Designing a nanobody against an Azoarcus anti-anti-sigma factor

A glutamine stands on a helix in the middle of this site, its side-chain amide able both to donate and to accept hydrogen bonds. Beside the helix run a strand and a loop. The target is an anti-anti-sigma factor from Azoarcus, or possibly one domain of it, and the binder is a nanobody. All structures and binding outcomes here are computed, with no affinity measurements behind them.

Target sequence: MSHPADTDQPDAEDRLRVALTGDVDIYAAETLKAQLLDQLLRTRVLELDLAEVSLIDTAGMQILVLLKRTAEREGRELRLSQHSATAAEAIQFLGLGPFFGDPLPIQPQWT

Starting nanobody: QVQLVESGGGSVQAGGSLRLSCAASGYTYTSGLYGWFRQAPGKEREGVAALYGVDGKTYYADSVKGRFTVSLDNAKNTVYLQMNSLKPEDTALYYCAATSRIFTDPNINPPMDYWGQGTQVTVSA

This is the structural model for those sequences.
Amino acid sequence: MSHPADTDQPDAEDRLRVALTGDVDIYAAETLKAQLLDQLLRTRVLELDLAEVSLIDTAGMQILVLLKRTAEREGRELRLSQHSATAAEAIQFLGLGPFFGDPLPIQPQWT
Amino acid sequence: QVQLVESGGGSVQAGGSLRLSCAASGYTYTSGLYGWFRQAPGKEREGVAALYGVDGKTYYADSVKGRFTVSLDNAKNTVYLQMNSLKPEDTALYYCAATSRIFTDPNINPPMDYWGQGTQVTVSA
């Protein structure tokens, strides 16, 4: 049968994998928010590859939280993967592992 | 699958202007960084200008700042490079490129996922 939802908006991917490189911080926050929300809303599953993330500050973490909450509200899925040591440590430090729900690399204190 | 096709290259005398176009096609919009690169004979390819499509933030190499302007028509998935006050040293093969990767500082020549075939720009003295 026809797929009318496929013709009303830009075609959504089933999964989109995006690498994020550099400092995820207050200085990049406006650009990161705009880019990541746009990509989240174009796919059913957005996977963020965090291997090359060098720093996440509080503003950067708030953007990732916003993405997760937006995904849930819009019936989409956010997955974080390939965490750099710095990214994994930031998520663990703030106790956000269970909130995001993605496996973290083995870390001291990871629980 | 994303395809990039450049056009608008040609020959011009120093001080002249050219406008390059890069039409993107595919079934998925690429939300990320679009860029123009150039390669002169015997030199490495270098970044010239870049643009994030969602918020319109732009970046330029020092050698072209104030002379070149990058822009995007989202409805046509087409990136433009307006080149004014052209100099002989701007002679190169110009490439359009795109990536869905997100760089928090794309001022370095970022690795790009998709490349066009290039369009020649020749500036005579």

Numbering is sequential along each chain and follows no antibody scheme. The glutamine is target Q35. At the start, the binder's CDR1 meets target D38, Q39 and R42, while CDR2 covers the helix from T31 to D38. CDR3 runs along target V18 to D23, pairing backbone to backbone with A19 and T21. Substitutions always refer to the binder, and each design is built on the best so far, called the working design.

Design 1 combines G32S in CDR1, D55S in CDR2 and S100V in CDR3. The old residues only graze the target: G32 at Q35, D55 at T31, A34 and Q35, and S100 at R17, V18 and Q39. Relative to the starting nanobody, the predicted association is much stronger, and this becomes the working design. Binder S55, S31 and V54 gain backbone hydrogen bonds to target Q35, V100 gains one to Q39, and T104 adds a bond to the T21 backbone. The loops seem to seat more closely, though no single substitution can take the credit.

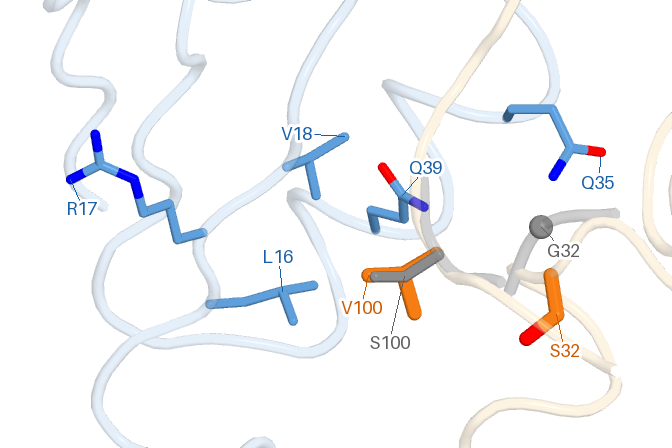
S100V and G32S near target L16, R17, V18, Q35 and Q39, with old side chains gray, new ones orange and target residues blue. Throughout, dashed lines are the polar contacts of just the one model drawn; the description keeps to bonds found in a majority of the models.

Design 2 makes S31I, G53V and S55T. Binder S31 hydrogen-bonds to target Q35, D38 and Q39, G53 brushes Q35, and S55 bonds to it. Predicted affinity is greatly diminished, so the working design stands. The pose shifts, I31 and V53 make no lasting contact, and T55 only skims target T31 and A34. Together, these branched side chains may be hard to fit against the polar helix face.

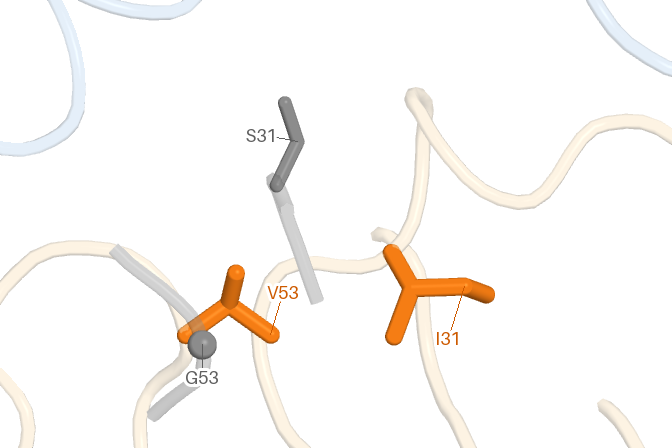
S31I and G53V, with the old binder laid onto the new pose and no target residue near enough to draw.

Design 3 makes Y27K, S32N and T104D. Binder Y27 has no regular partner and S32 grazes target Q35, while T104 hydrogen-bonds to the backbone of T21 and D23 and rests against D23, A28 and L32. With these substitutions, modelled binding comes out far weaker, and they are dropped. No reliable pose emerges. An aspartate beside target D23 and L32 is a plausible cause, but it is not tested alone.

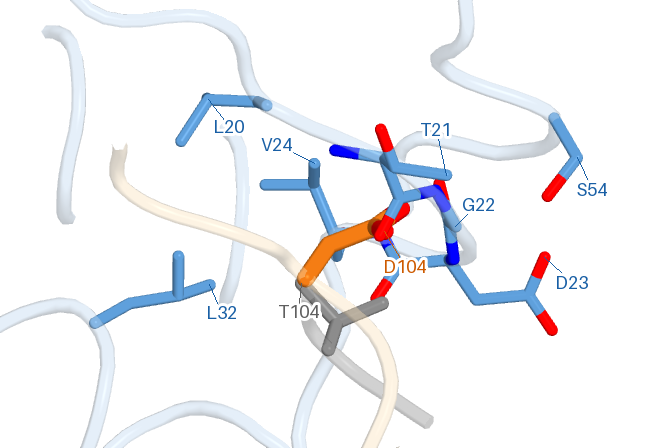
T104D laid onto the earlier design's pose, near target L20, T21, G22, D23, V24, L32 and S54.

Design 4 makes S31T, G53R and S55N, replacing residues that all reach target Q35, with S31 also bonded to D38 and Q39. The affinity prediction is about level, and the working design is kept. Binder R53 forms a salt bridge with target D38 but approaches the like charge of R42. Binder N55 bonds to target T31, while binder T31 keeps only the bond to Q35. Y52 and V54 lose helix contacts as T30 gains others, so the changes appear to cancel.

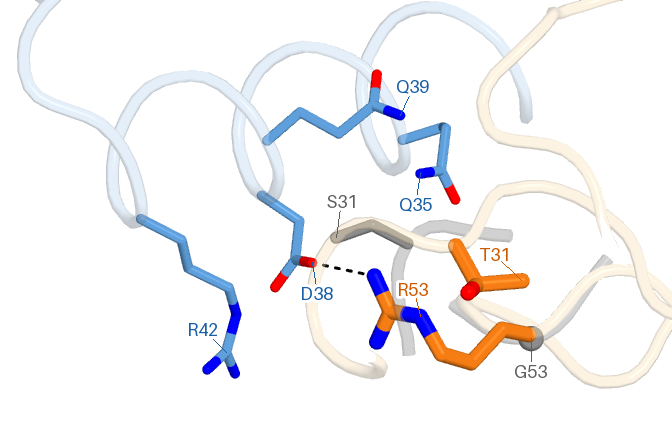
S31T and G53R near target Q35, D38, Q39 and R42.

Design 5 makes G53S alone, where the CDR2 glycine only brushes target Q35. Predicted affinity following the substitution is higher, and it is carried forward. The serine hydrogen-bonds to Q35, binder S32 gains a backbone bond to the same residue, and T30 and V100 meet target L16. Binder S31 gives up its hydrogen bonds. A small hydroxyl seems a good enough partner for the glutamine to outweigh that loss.

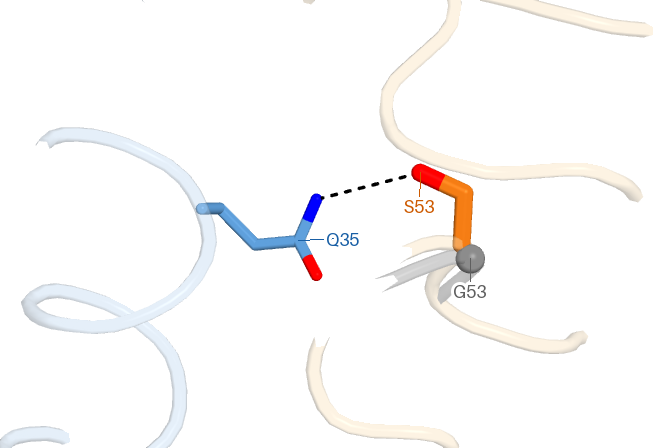
G53S beside target Q35.

Design 6 makes Y29P in CDR1, where the tyrosine lies against target E13 and R42. Relative to the working design, it strengthens the computed association and is adopted. The proline touches target D38 and R42 only lightly, but binder T30 now leans on R42 and makes a backbone hydrogen bond to Q39. Proline restricts the backbone and may hold its neighbor in a useful position.

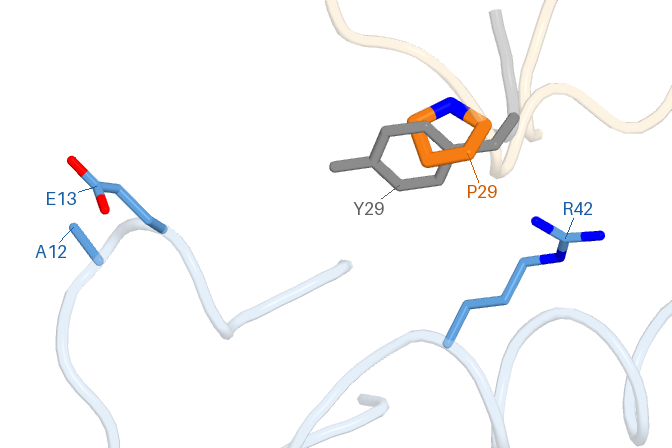
Y29P near target A12, E13 and R42.

Design 7 makes R101N in CDR3, where the arginine rests on target A19. Predicted affinity falls sharply, and the working design keeps R101. The complex cannot be modelled with confidence, and the modest contact of the arginine does not explain so large an effect.

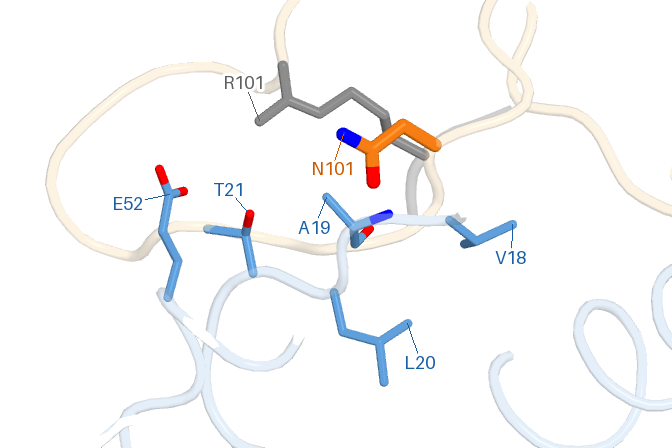
R101N laid onto the earlier design's pose, near target V18, A19, L20, T21 and E52.

Design 8 makes S32N, K57T and R101S. Binder S32 bonds to target Q35 through both backbone and side chain, K57 skims T31, and R101 rests on A19. With this set, predicted binding comes out much weaker, and it is discarded. N32 keeps a bond to Q35 but not the backbone one, T57 loses touch, and S101 scarcely reaches A19. Binder T30 also leaves target R42, and V100 loses its bond to Q39, suggesting a general loosening.

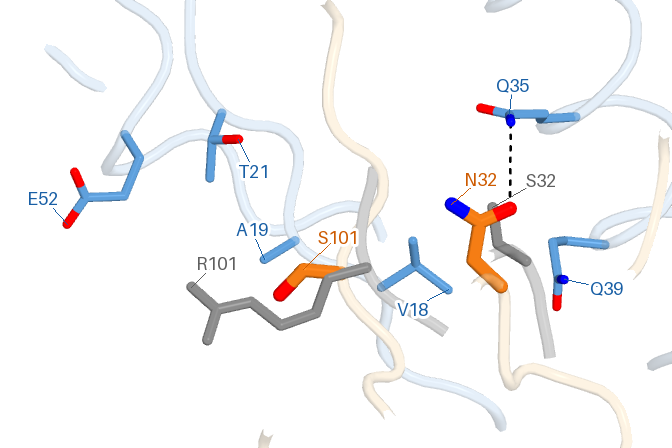
S32N and R101S near target V18, A19, T21, Q35, Q39 and E52.

Design 9 makes Y27I in CDR1, where the tyrosine has only a glancing contact with target E13. The affinity prediction goes down, so Y27 stays. The isoleucine finds no lasting partner, although binder T28 now touches and hydrogen-bonds to E13. These contacts do not explain the decline; the tyrosine may help shape the loop.

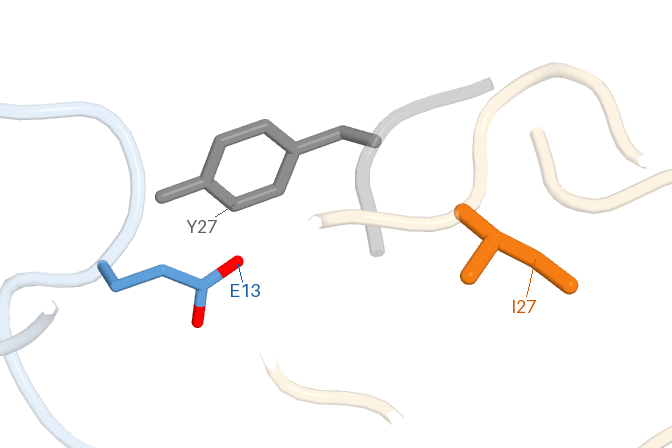
Y27I near target E13.

Design 10 makes S55T, R101N and T104G. Binder S55 bonds to target Q35, R101 covers A19, and T104 engages T21, D23, A28 and L32. Predicted affinity following these substitutions is far lower, and none is kept. No dependable pose is found. Glycine strips away the threonine's hydroxyl and methyl groups, but R101N alone has the same effect on this working design, so the cause cannot be separated.

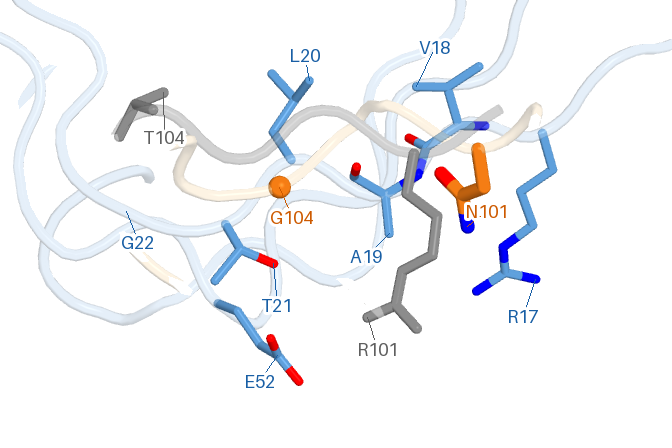
T104G and R101N laid onto the earlier design's pose, near the target stretch from R17 to G22 and E52.

Design 11 makes D105G, at a CDR3 position with no persistent target contact. Relative to the working design, it weakens the predicted association and is set aside. The glycine makes no contact either, so any explanation is indirect, perhaps added flexibility next to binder T104.

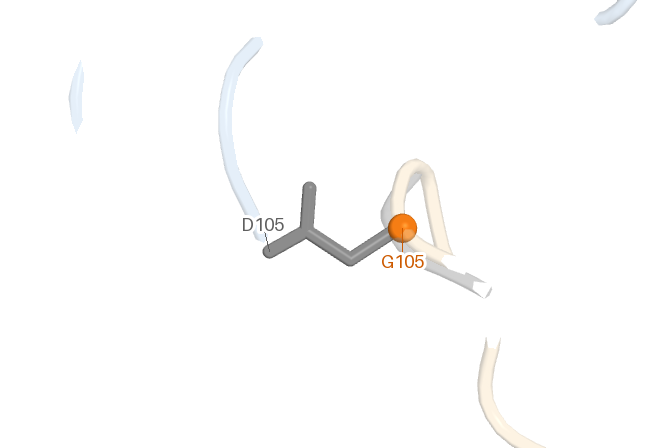
D105G, with no target residue near enough to draw.

Design 12 makes Y27H, S53G and T104H. Binder Y27 grazes target E13, S53 bonds to Q35, and T104 sits among T21, D23, A28 and L32. Computed affinity is much diminished, and the working design stands. The model gives no trustworthy pose. Reversing the helpful G53S probably costs something, and a histidine ring may be too large for position 104.

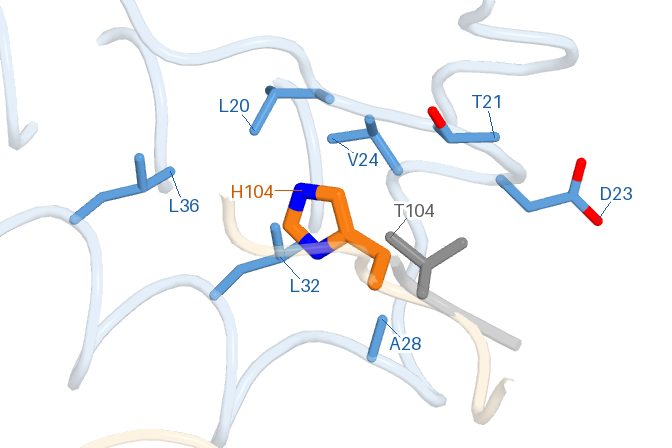
T104H laid onto the earlier design's pose, near target L20, T21, D23, V24, A28, L32 and L36.

Design 13 makes Y52T, S55Q and F103I. Binder Y52 lies across target T31 and Q35, S55 bonds to Q35, and F103 covers T21. With these changes, predicted binding comes out far weaker, and they are dropped. Binder T52 and I103 hardly reach their partners, Q55 rests on target A34, and S53 and V54 lose their bonds to Q35. The aromatic rings probably supply surface that the smaller side chains cannot, though neither is tested separately.

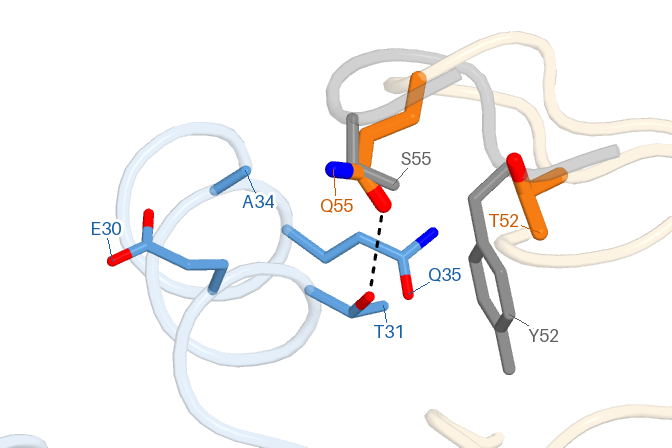
S55Q and Y52T near target E30, T31, A34 and Q35.

Design 14 makes T104V alone. The threonine hydrogen-bonds to the target backbone at T21 and D23 and nestles against A28 and L32. The affinity prediction drops steeply, so T104 stays. No convincing pose remains. Valine has nearly the same shape, with a methyl in place of the hydroxyl, which points to the hydroxyl's hydrogen bonds as the key feature.

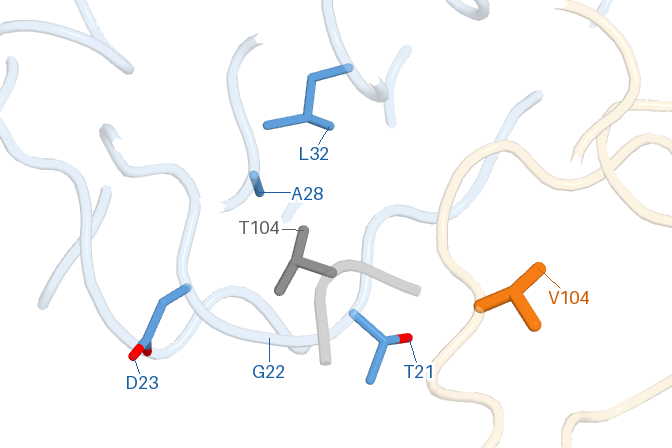
T104V laid onto the earlier design's pose, near target T21, G22, D23, A28 and L32.

Design 15 makes S31E, R101N and D105G. Of the old residues, only R101 now keeps in contact with the target, at A19. Predicted affinity following these substitutions is higher, and all three enter the working design. N101 still rests on target A19 and adds a hydrogen bond to its backbone, while E31 and G105 make no lasting contact. R101N and D105G are each unfavorable alone, so their effects evidently depend on context. The contacts do not reveal why, and S31E is not tested alone.

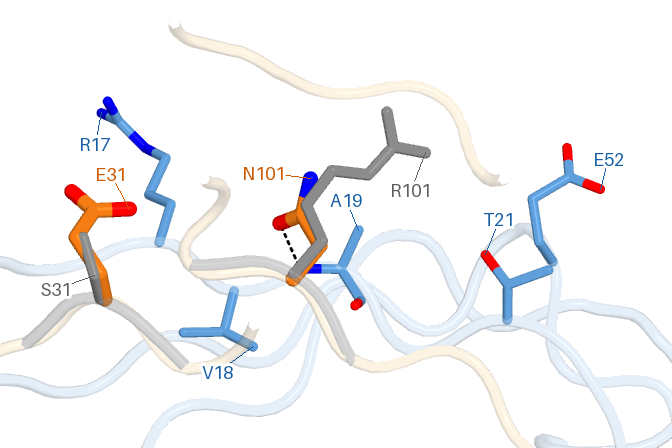
R101N and S31E, with target R17, V18, A19, T21 and E52.

Design 16 makes S53H, V54Y and T104Y. Binder S53 and V54 bond to target Q35, V54 also touches A34 and D38, and T104 holds the loop at T21 and D23. Relative to the working design, the predicted association is greatly weakened, and the set is rejected. The pose is uncertain. The rings may crowd both contact patches, and losing the threonine could be enough by itself.

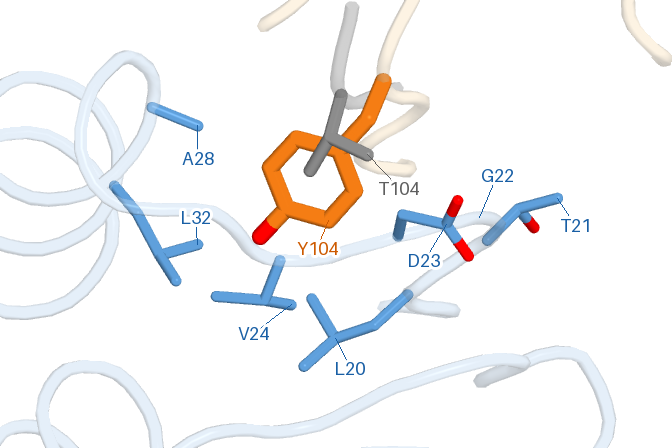
T104Y near target L20, T21, G22, D23, V24, A28 and L32.

Design 17 makes S32K in CDR1, where the serine sits against target Q35 and makes a backbone bond to it. Predicted affinity is sharply diminished, so S32 remains. The lysine forms a salt bridge with target D38 and touches Q39, but comes close to the positive R42. Binder S53 loses its bond to Q35, and T30 leaves R42. The salt bridge apparently cannot repay the repulsion and the disturbed contacts.

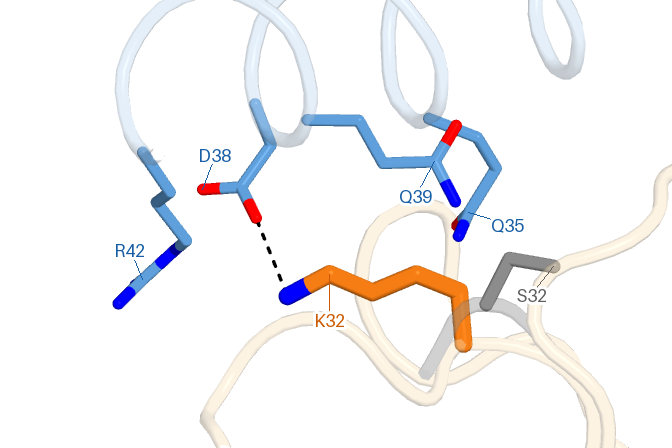
S32K near target Q35, D38, Q39 and R42.

Design 18 makes S53T, where the serine hydrogen-bonds to target Q35. With threonine, predicted binding comes out about equal, and the working design keeps serine. The bond to Q35 survives, suggesting that the hydroxyl does the work and an extra methyl is tolerated.

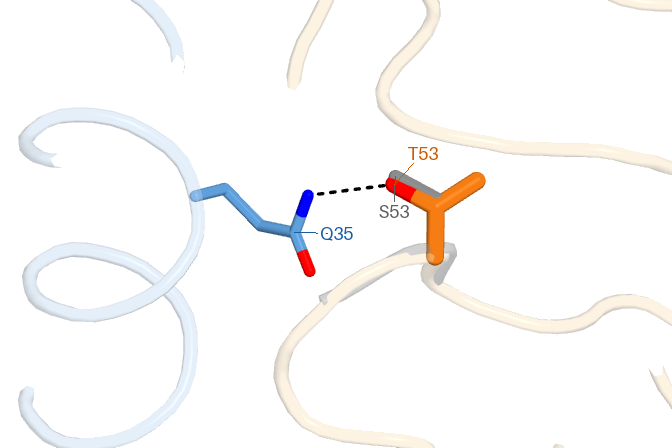
S53T beside target Q35.

The best overall is design 15, which carries Y29P, S31E, G32S, G53S, D55S, S100V, R101N and D105G. Its interface is confidently modelled, and it is predicted to bind far better than the starting nanobody.

Final nanobody: QVQLVESGGGSVQAGGSLRLSCAASGYTPTESLYGWFRQAPGKEREGVAALYSVSGKTYYADSVKGRFTVSLDNAKNTVYLQMNSLKPEDTALYYCAATVNIFTGPNINPPMDYWGQGTQVTVSA

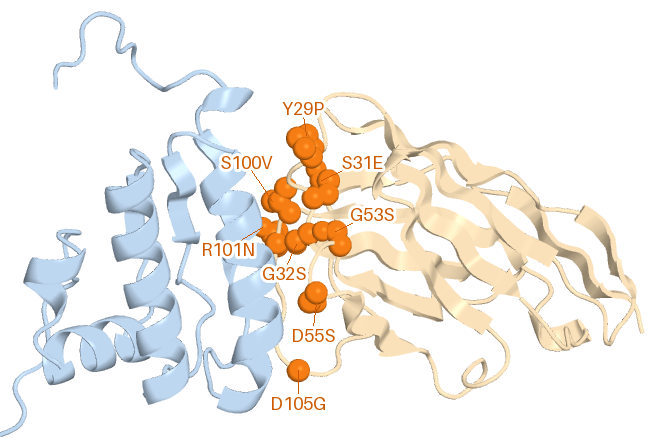
The final complex, with the target pale blue, the binder pale orange and side chains that differ from the start as orange spheres.

The predictions favor a CDR3 that pairs with the target backbone at A19 and T21. Binder I102, never varied, lies among target V18, L20, L32, Q35 and L36, with V100 against L16 and V18 and F103 over T21. Position 104 calls for threonine, whose hydroxyl reaches the target loop: every design that replaces it fares far worse. Asparagine at 101 is favored only in the company of E31 and G105.

Around target Q35, the predictions favor small residues that allow close hydrogen bonding: serine at binder positions 32 and 55 and serine or threonine at 53, flanked by Y52 and V54. Proline at 29 appears to help T30 meet target Q39 and R42. They argue against giving up the aromatic residues at 27, 52 and 103, although only 27 is tested alone. They also offer no reward for reaching toward target D38 with a long positive side chain, probably because R42 lies so close.